User: The target is a winged helix-turn-helix transcriptional regulator from Cyanophyceae: MPKSSSRVRFPASYLGQLTQLLQLLSDETRLSLVLWLAQGESSVSELCAELKLPQSTVSHHLGLLRLAGLVQSRRQGRQVYYHINQVLWRRMASSFFDHLPEGEVRRLTLDRFVIQELP

The starting binder is a nanobody: EVQLVESGGGLVQPGGSLRLSCTTSTSLSIFSELGWYRQAPGKQRELVASIAALGFTGYADSMKGRFTISRDNARNTVFLEMNNLTTEDTAVYYCNAKRNTASRGVTPYWGQGTQVTVSS

Here is the predicted structure of the unmutated complex.
């Protein structure tokens, strides 16, 4: 029998997890940090310069992202570098698509907007 | 000083179930990731399951559907529920917690392990 393309229901527990992630990213500074770091690892000094923000502000927001596991730091000499935690982001993406109907390409369409699982 | 204490290991027959517990000396909120690893004799330590601070979980392929990781933040405890056990699941199971700080990066903490033995 062909699999129904009808709607799926996201479990309440998963919606809670996704909501917490989106709330964390709803801050303009934290979103900017994530988008910049998605393009490559950066030192705290570079992030401050790029975002034109004081180190105390950048470090505060990096701390929130770090505690949630979205980014990770490493020390190199006197510099602290941050990078995206690829493993967690991959798991979050997998969790999302696992809730969609199985098929050749899992996707969610919002009018002209498509969120699609990459091969 | 972070301390992890595992419990719940033991001897179980094939097809049986066990629930492992790991209690931390600190709030779970300081960890970006919590997890369970195992090491069988003569094998390398391998990931069994993990749970991130935001609640997203990951499982090794061979444990998929049989094992469930969860946590109770109020009791500073992480659980591994293991079902349909086989002799291949015999190993020492280790609780792991990862703390991610700006100055040190990711620092892992390990319990001493609890033996799980599956035999008839």
């Amino acid at each position: 029998m062909p699999k129904s393309s009808s709607r799926v229901r996201f479990p309440a527990s998963y919606l809670g997890q996704l909501t917490q992630l989106l709330q964390l990213l709803s801050d303009e500074t934290r979103l900017s940090l994530v988008l910049w770091l998605a393009q490559g690892e950066s030192s705290v000094s570079e992030l401050c310069a790029e975002l034109k923000l004081p180190q105390s502000t950048v470090s505060h927001h990096l701390g929130l992202l770090r505690l949630a596991g979205l980014v990770q730091s490493r020390r190199q000499g006197r510099q602290v570098y941050y990078h995206i935690n690829q493993v967690l982001w991959r798991r979050m993406a997998s969790s999302f698509f696992d809730h969609l109907p199985e098929g050749e390409v899992r996707r969610l369409t919002l009018d002209r907007f498509v969120i699609q699982e990459l091969p | 000083e972070v301390q992890l204490v595992e419990s719940g290991g033991g001897l179980v027959q094939p097809g049986g179930s066990l629930r492992l517990s790991c209690t931390t000396s600190t709030s779970l909120s300081i960890f970006s990731e919590l997890g369970w690893y195992r090491q069988a004799p003569g094998k390398q330590r391998e990931l069994v399951a993990s749970i991130a601070a935001l609640g997203f979980t990951g499982y090794a392929d061979s444990m998929k559907g049989r094992f469930t990781i969860s946590r109770d933040n109020a009791r500073n405890t992480v659980f591994l529920e293991m079902n349909n056990l086989t002799t291949e699941d015999t190993a020492v199971y280790y609780c792991n917690a990862k703390r991610n700080t700006a100055s040190r990066g990711v620092t892992p903490y390990w319990g001493q392990g609890t033996q799980v033995t599956v035999s008839s």

Where do they meet?

Expert: The binder's CDR2 loop lies against target helices, covering Leu21, Ala68, Leu88 and Met92 and hydrogen-bonding to Gln17. Binder Glu33 and Ser50 engage target Arg91, while CDR3 runs along target Arg66 and the strand from Val71 to Ser73. Numbering is sequential along each chain and follows no antibody scheme. All structures and binding effects here are computed predictions, not experimental results.

User: What do A52S and G58R do to the starting design?

Expert: Together they are predicted to diminish binding greatly. Binder Ala52 originally rests on target Leu88, and Gly58 grazes target Arg91; the variant has no reliable placement. A hydroxyl beside leucine and a positive charge beside arginine could each be unfavorable, but their effects cannot be separated. The start remains the working design.

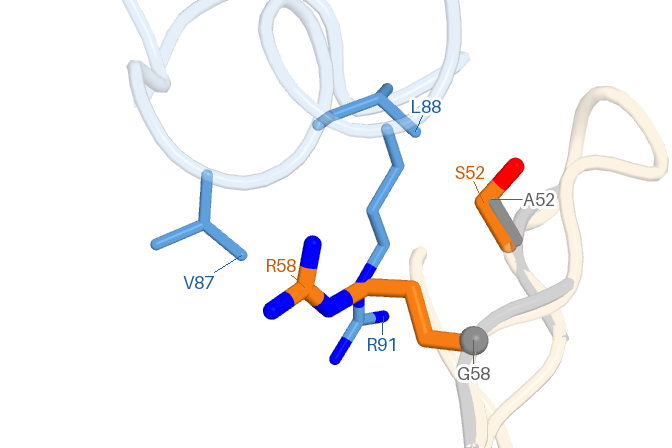
A52S and G58R are overlaid on the earlier pose near target Val87, Leu88 and Arg91, with old side chains gray, new ones orange and target residues blue. Throughout, dashed lines are the polar contacts of just the one model drawn; the text counts only contacts that most of the models share.

User: What about L54F?

Expert: L54F underperforms badly in silico and is dropped. Binder Leu54 fits against target Leu21 and Ala68, whereas the phenylalanine variant cannot be placed with confidence. Both side chains are hydrophobic, so the likely difficulty is the ring's size or flat shape.

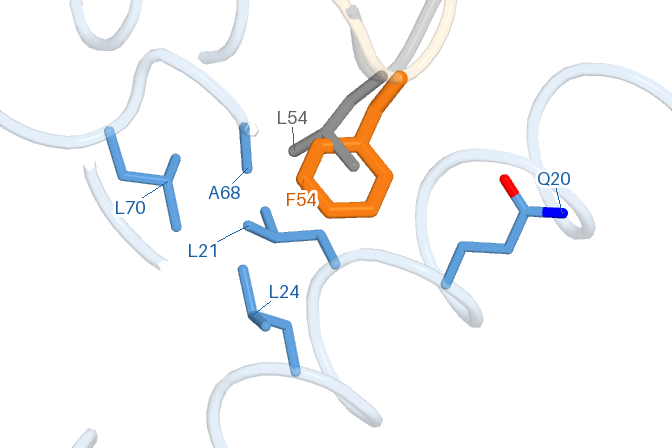
L54F is shown with target Gln20, Leu21, Leu24 and Ala68.

User: And S103N with V106G, in CDR3?

Expert: This variant is predicted to bind far more weakly. In the working design, Ser103 skims target Arg75 and Val106 leans on target Gln72; afterward, the binding geometry is uncertain. Glycine removes a packing side chain and may loosen the loop, though the asparagine could also contribute.

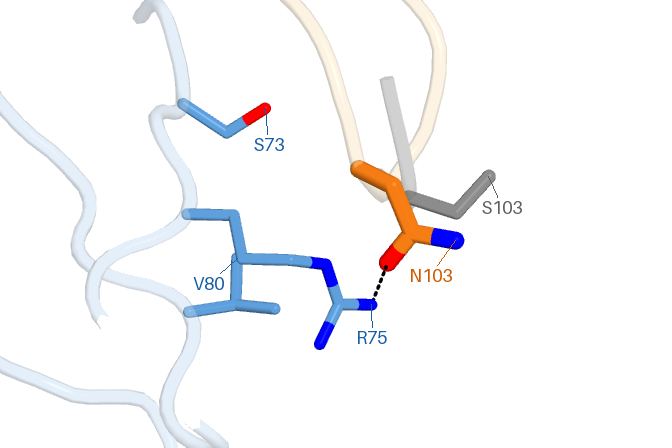
S103N appears beside target Ser73, Arg75 and Val80.

User: How does F56W fare?

Expert: F56W is predicted to boost binding and enters the working design. Binder Phe56 contacts target Gln17, Leu21 and Met92. Tryptophan keeps those partners and also reaches Tyr14, Leu18, Leu88 and Ser95. Its larger indole ring appears to fill this mostly hydrophobic space between helices more completely.

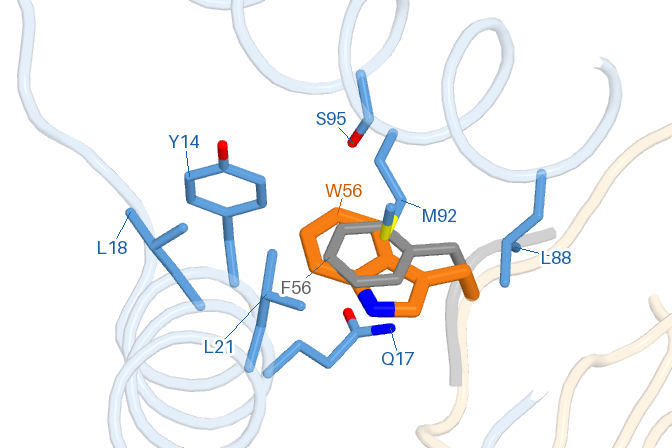
F56W sits among target Tyr14, Gln17, Leu18, Leu21, Leu88, Met92 and Ser95.

User: What happens with S50Y and N100W on top of that?

Expert: Predicted binding diminishes sharply, and neither swap stays. Binder Ser50 normally hydrogen-bonds to target Arg91, while Asn100 lies against target Arg66 and Gln72 and bonds to the Val71 backbone. No dependable complex emerges for the variant. Large rings may crowd either of these polar sites.

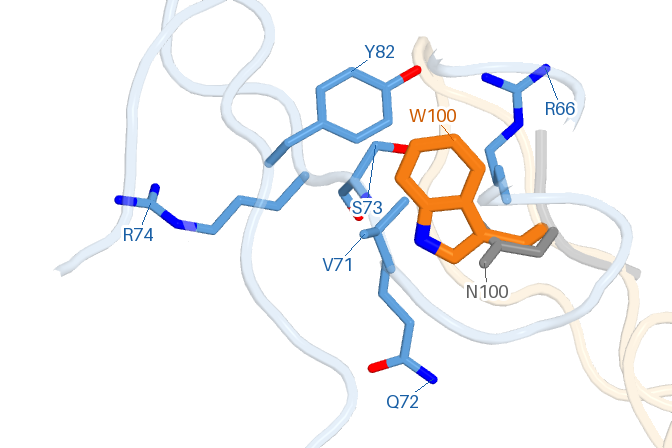
N100W is overlaid on the earlier pose near target Arg66, Val71, Gln72 and Ser73.

User: What about L28I with N100D?

Expert: The pair outperforms in silico, so both swaps carry forward. Binder Asp100 retains the packing and backbone hydrogen bond with target Arg66, adds a salt bridge to it, and bonds to the backbone and side chain of target Ser73. Its contacts with Val71 and Gln72 disappear, as does binder Ala102's bond to Ser73. A carboxylate plausibly suits this spot between arginine and serine. Binder position 28 has no stable target contact before or after, but an indirect contribution remains possible.

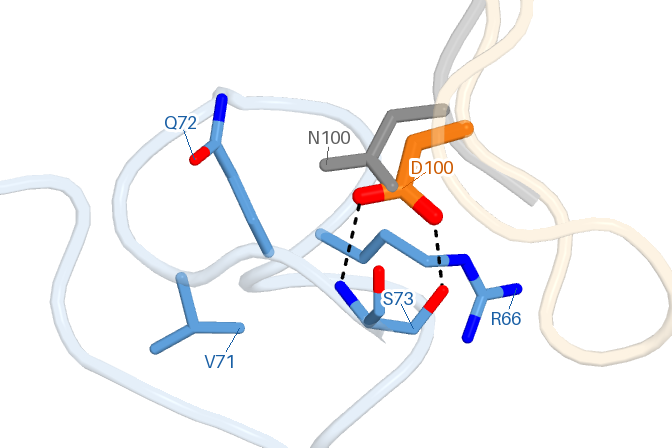
N100D is shown with target Arg66, Val71, Gln72 and Ser73.

User: What does S103A do?

Expert: S103A leaves predicted binding essentially unchanged, and the working design keeps serine. Either residue only brushes target Arg75, suggesting that the hydroxyl adds little.

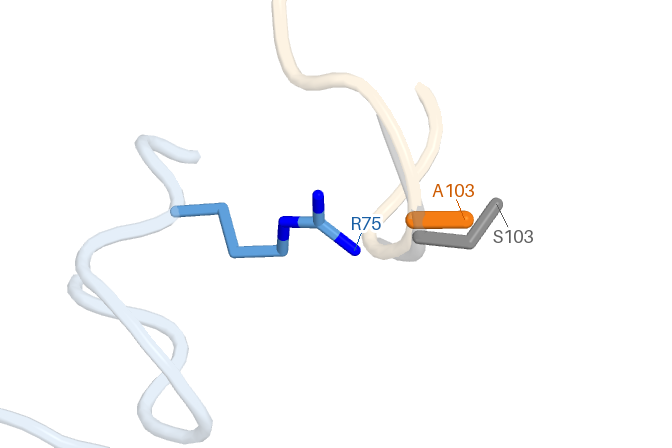
S103A appears next to target Arg75.

User: And S103A combined with S50E?

Expert: That variant performs about level in silico and is not adopted. Binder Glu50 replaces serine's hydrogen bond to target Arg91 with packing and a salt bridge, while Ala103 still hardly reaches target Arg75. The added charge pair brings no evident gain, perhaps because stripping water from glutamate offsets the attraction.

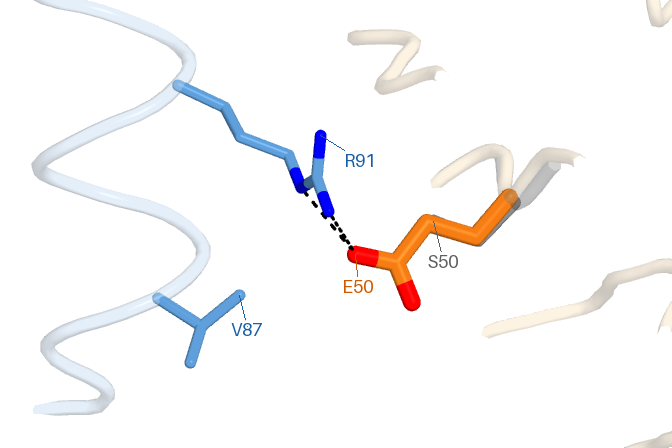
S50E is shown with target Val87 and Arg91.

User: How about D100Y?

Expert: With D100Y, the binder is predicted to bind much more weakly. Asp100 links to target Arg66 and Ser73, and the tyrosine variant finds no convincing position. Losing the charge and adding a bulky ring probably disrupts this compact polar network, consistent with the earlier variant containing Trp100. Aspartate stays.

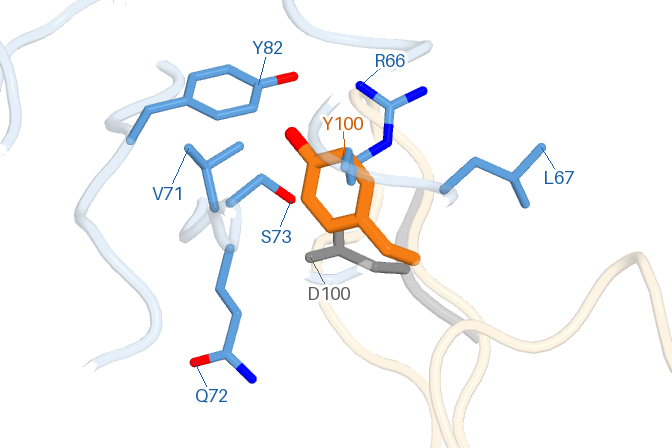
D100Y is overlaid on the earlier pose near target Arg66, Gln72, Ser73 and Tyr82.

User: What comes of S29A and L54Y?

Expert: They underperform in silico and are set aside. Binder position 29 grazes target Leu67 either way. Leu54 now rests only on target Ala68; Tyr54 adds target Gln20, Leu21 and Leu24, plus a backbone hydrogen bond to Gln17. However, binder Ala53 loses its contact with Ala68. The extra contacts do not explain the decline, though this result and L54F both hint that a ring fits the loop poorly.

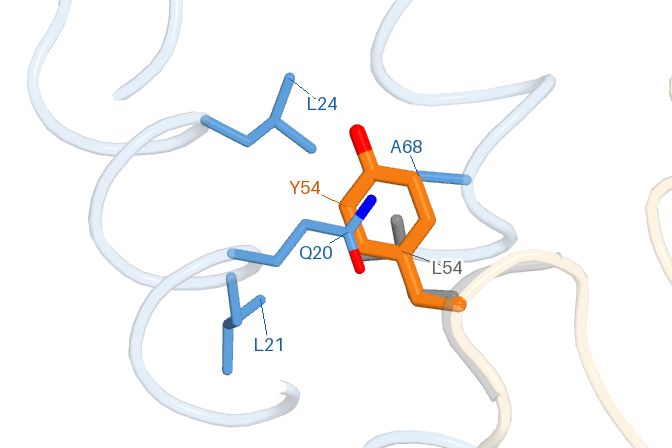
L54Y sits near target Gln20, Leu21, Leu24 and Ala68.

User: And G55T with W56M?

Expert: These swaps are predicted to diminish binding severely. In the working design, the Gly55 backbone bonds to target Gln17 and Trp56 nestles between the target helices. The variant's contacts cannot be assigned reliably. Methionine lacks the indole's broad surface, and threonine restricts a backbone that glycine leaves free, so either might be responsible.

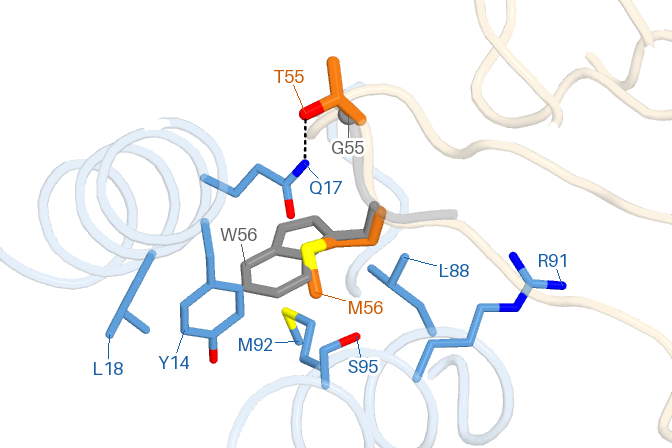
W56M and G55T are shown with target Tyr14, Gln17, Leu18, Leu88 and Met92.

User: What about S32E and S50G?

Expert: This variant underperforms by a wide margin in silico. Binder Ser32 sits at the fringe of target Arg66, Leu67 and Gly69, and Ser50 bonds to target Arg91. With both replaced, no trustworthy arrangement emerges. Glutamate may be too long for position 32 despite the nearby arginine, while glycine removes a hydrogen-bonding hydroxyl. Both serines stay.

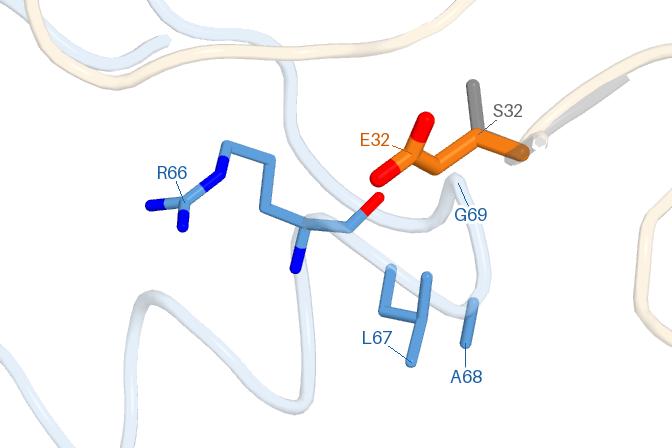
S32E is overlaid on the earlier pose near target Arg66, Leu67, Ala68 and Gly69.

User: How does S50E do alongside K98I?

Expert: The variant is predicted to bind more tightly and becomes the working design. Binder Glu50 again trades a hydrogen bond for packing and a salt bridge with target Arg91. Binder Trp56 gains a backbone hydrogen bond to Arg91, while Asp100 loses its salt bridge to target Arg66. Neither lysine nor isoleucine at binder position 98 holds a persistent target contact. Since S50E makes no difference alongside S103A, Ile98 may help indirectly, by shaping CDR3 or cooperating with Glu50, but no variant tests it alone.

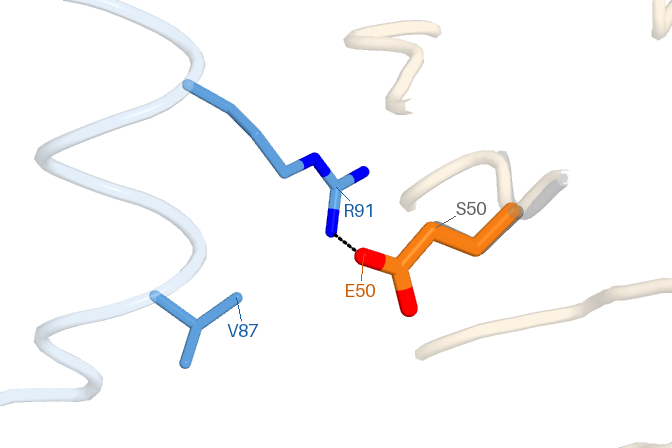
S50E appears beside target Val87 and Arg91.

User: What do I30P and A52I do?

Expert: They greatly diminish predicted binding and are discarded. Binder Ile30 lightly meets target Leu67, and Ala52 sits against target Leu88; how the variant would dock is unclear. Proline could distort CDR1, or branched isoleucine could overfill the space that alanine occupies.

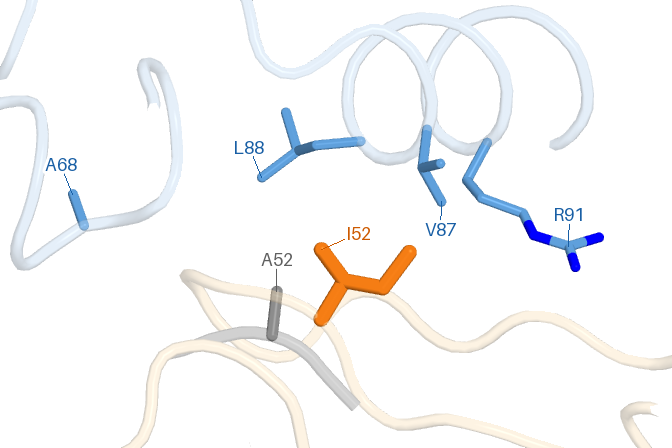
A52I is shown with target Ala68, Val87, Leu88 and Arg91.

User: And S32W with V106Q?

Expert: The pair is predicted to bind far more weakly. Binder Ser32 skirts target Arg66 through Gly69, whereas Trp32 settles onto Gly69. Binder Val106's packing against target Gln72 fades to a glancing contact with glutamine. Asp100 regains its salt bridge to target Arg66, but that does not compensate. Bulk at position 32 or poorer packing at 106 could account for the loss.

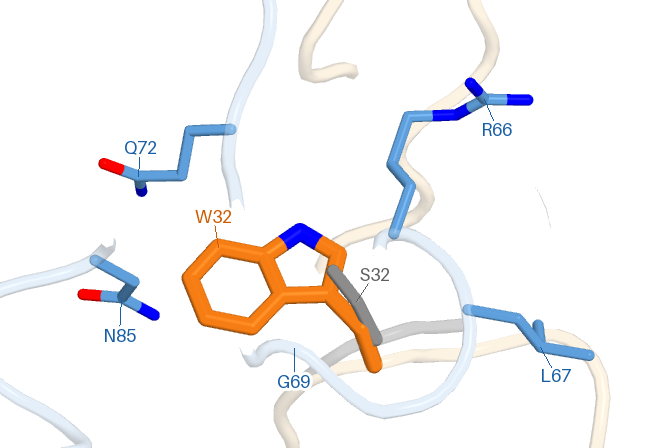
S32W sits near target Arg66, Leu67, Gly69 and Gln72.

User: What about S29T and I51F?

Expert: They underperform heavily in silico, leaving the working design unchanged. Binder Ser29 and Ile51 make only marginal contact with target Leu67 and Arg91, respectively, and the variant has no credible docked position. Those contacts explain little; phenylalanine might disturb the nanobody's own packing beneath CDR2.

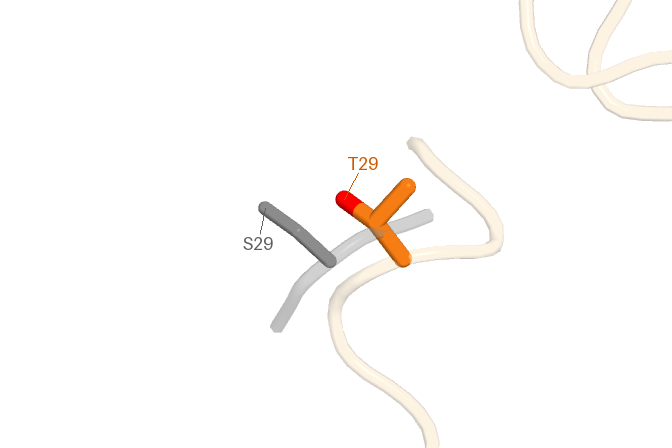
S29T is shown with no target residue close enough to draw.

User: Which design is best overall?

Expert: It carries L28I, S50E, F56W, K98I and N100D: EVQLVESGGGLVQPGGSLRLSCTTSTSISIFSELGWYRQAPGKQRELVAEIAALGWTGYADSMKGRFTISRDNARNTVFLEMNNLTTEDTAVYYCNAIRDTASRGVTPYWGQGTQVTVSS

It far outperforms the start in silico, with moderate confidence in the predicted interface.

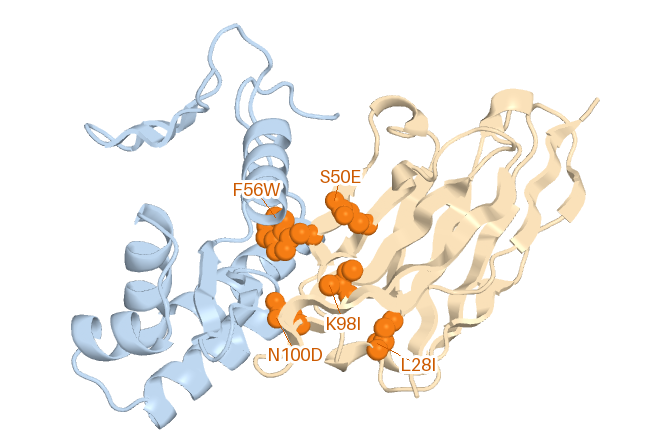
The whole final complex shows the target in pale blue, the binder in pale orange and side chains that differ from the start as orange spheres.

User: What does this target want from a binder?

Expert: The predictions favor a hydrophobic CDR2 anchor with polar contacts alongside. The clearest evidence supports tryptophan at binder position 56, between the target helices bearing Leu18, Leu21, Leu88 and Met92. Around it, the favored design keeps small Ala52 against target Leu88, Ala53 and aliphatic Leu54 against Ala68, and Gly55 bonded to Gln17.

Acidic binder Glu33 and Glu50 pair with target Arg91, and compact Asp100 hydrogen-bonds to Arg66 and Ser73, although the gains with Glu50 and Asp100 come alongside Ile98 and Ile28, respectively. The backbones of binder Thr101 and Ser103 bond to target Ser73 and Arg75, while Val106 supplies nonpolar packing against Gln72.

The predictions disfavor aromatic rings at binder positions 54 and 100. Less certainly, because the swaps are paired, they argue against enlarging positions 32, 52 or 55 and against giving up Val106. An extra contact or salt bridge does not by itself ensure tighter predicted binding, so each side chain should match the space available as well as the chemistry.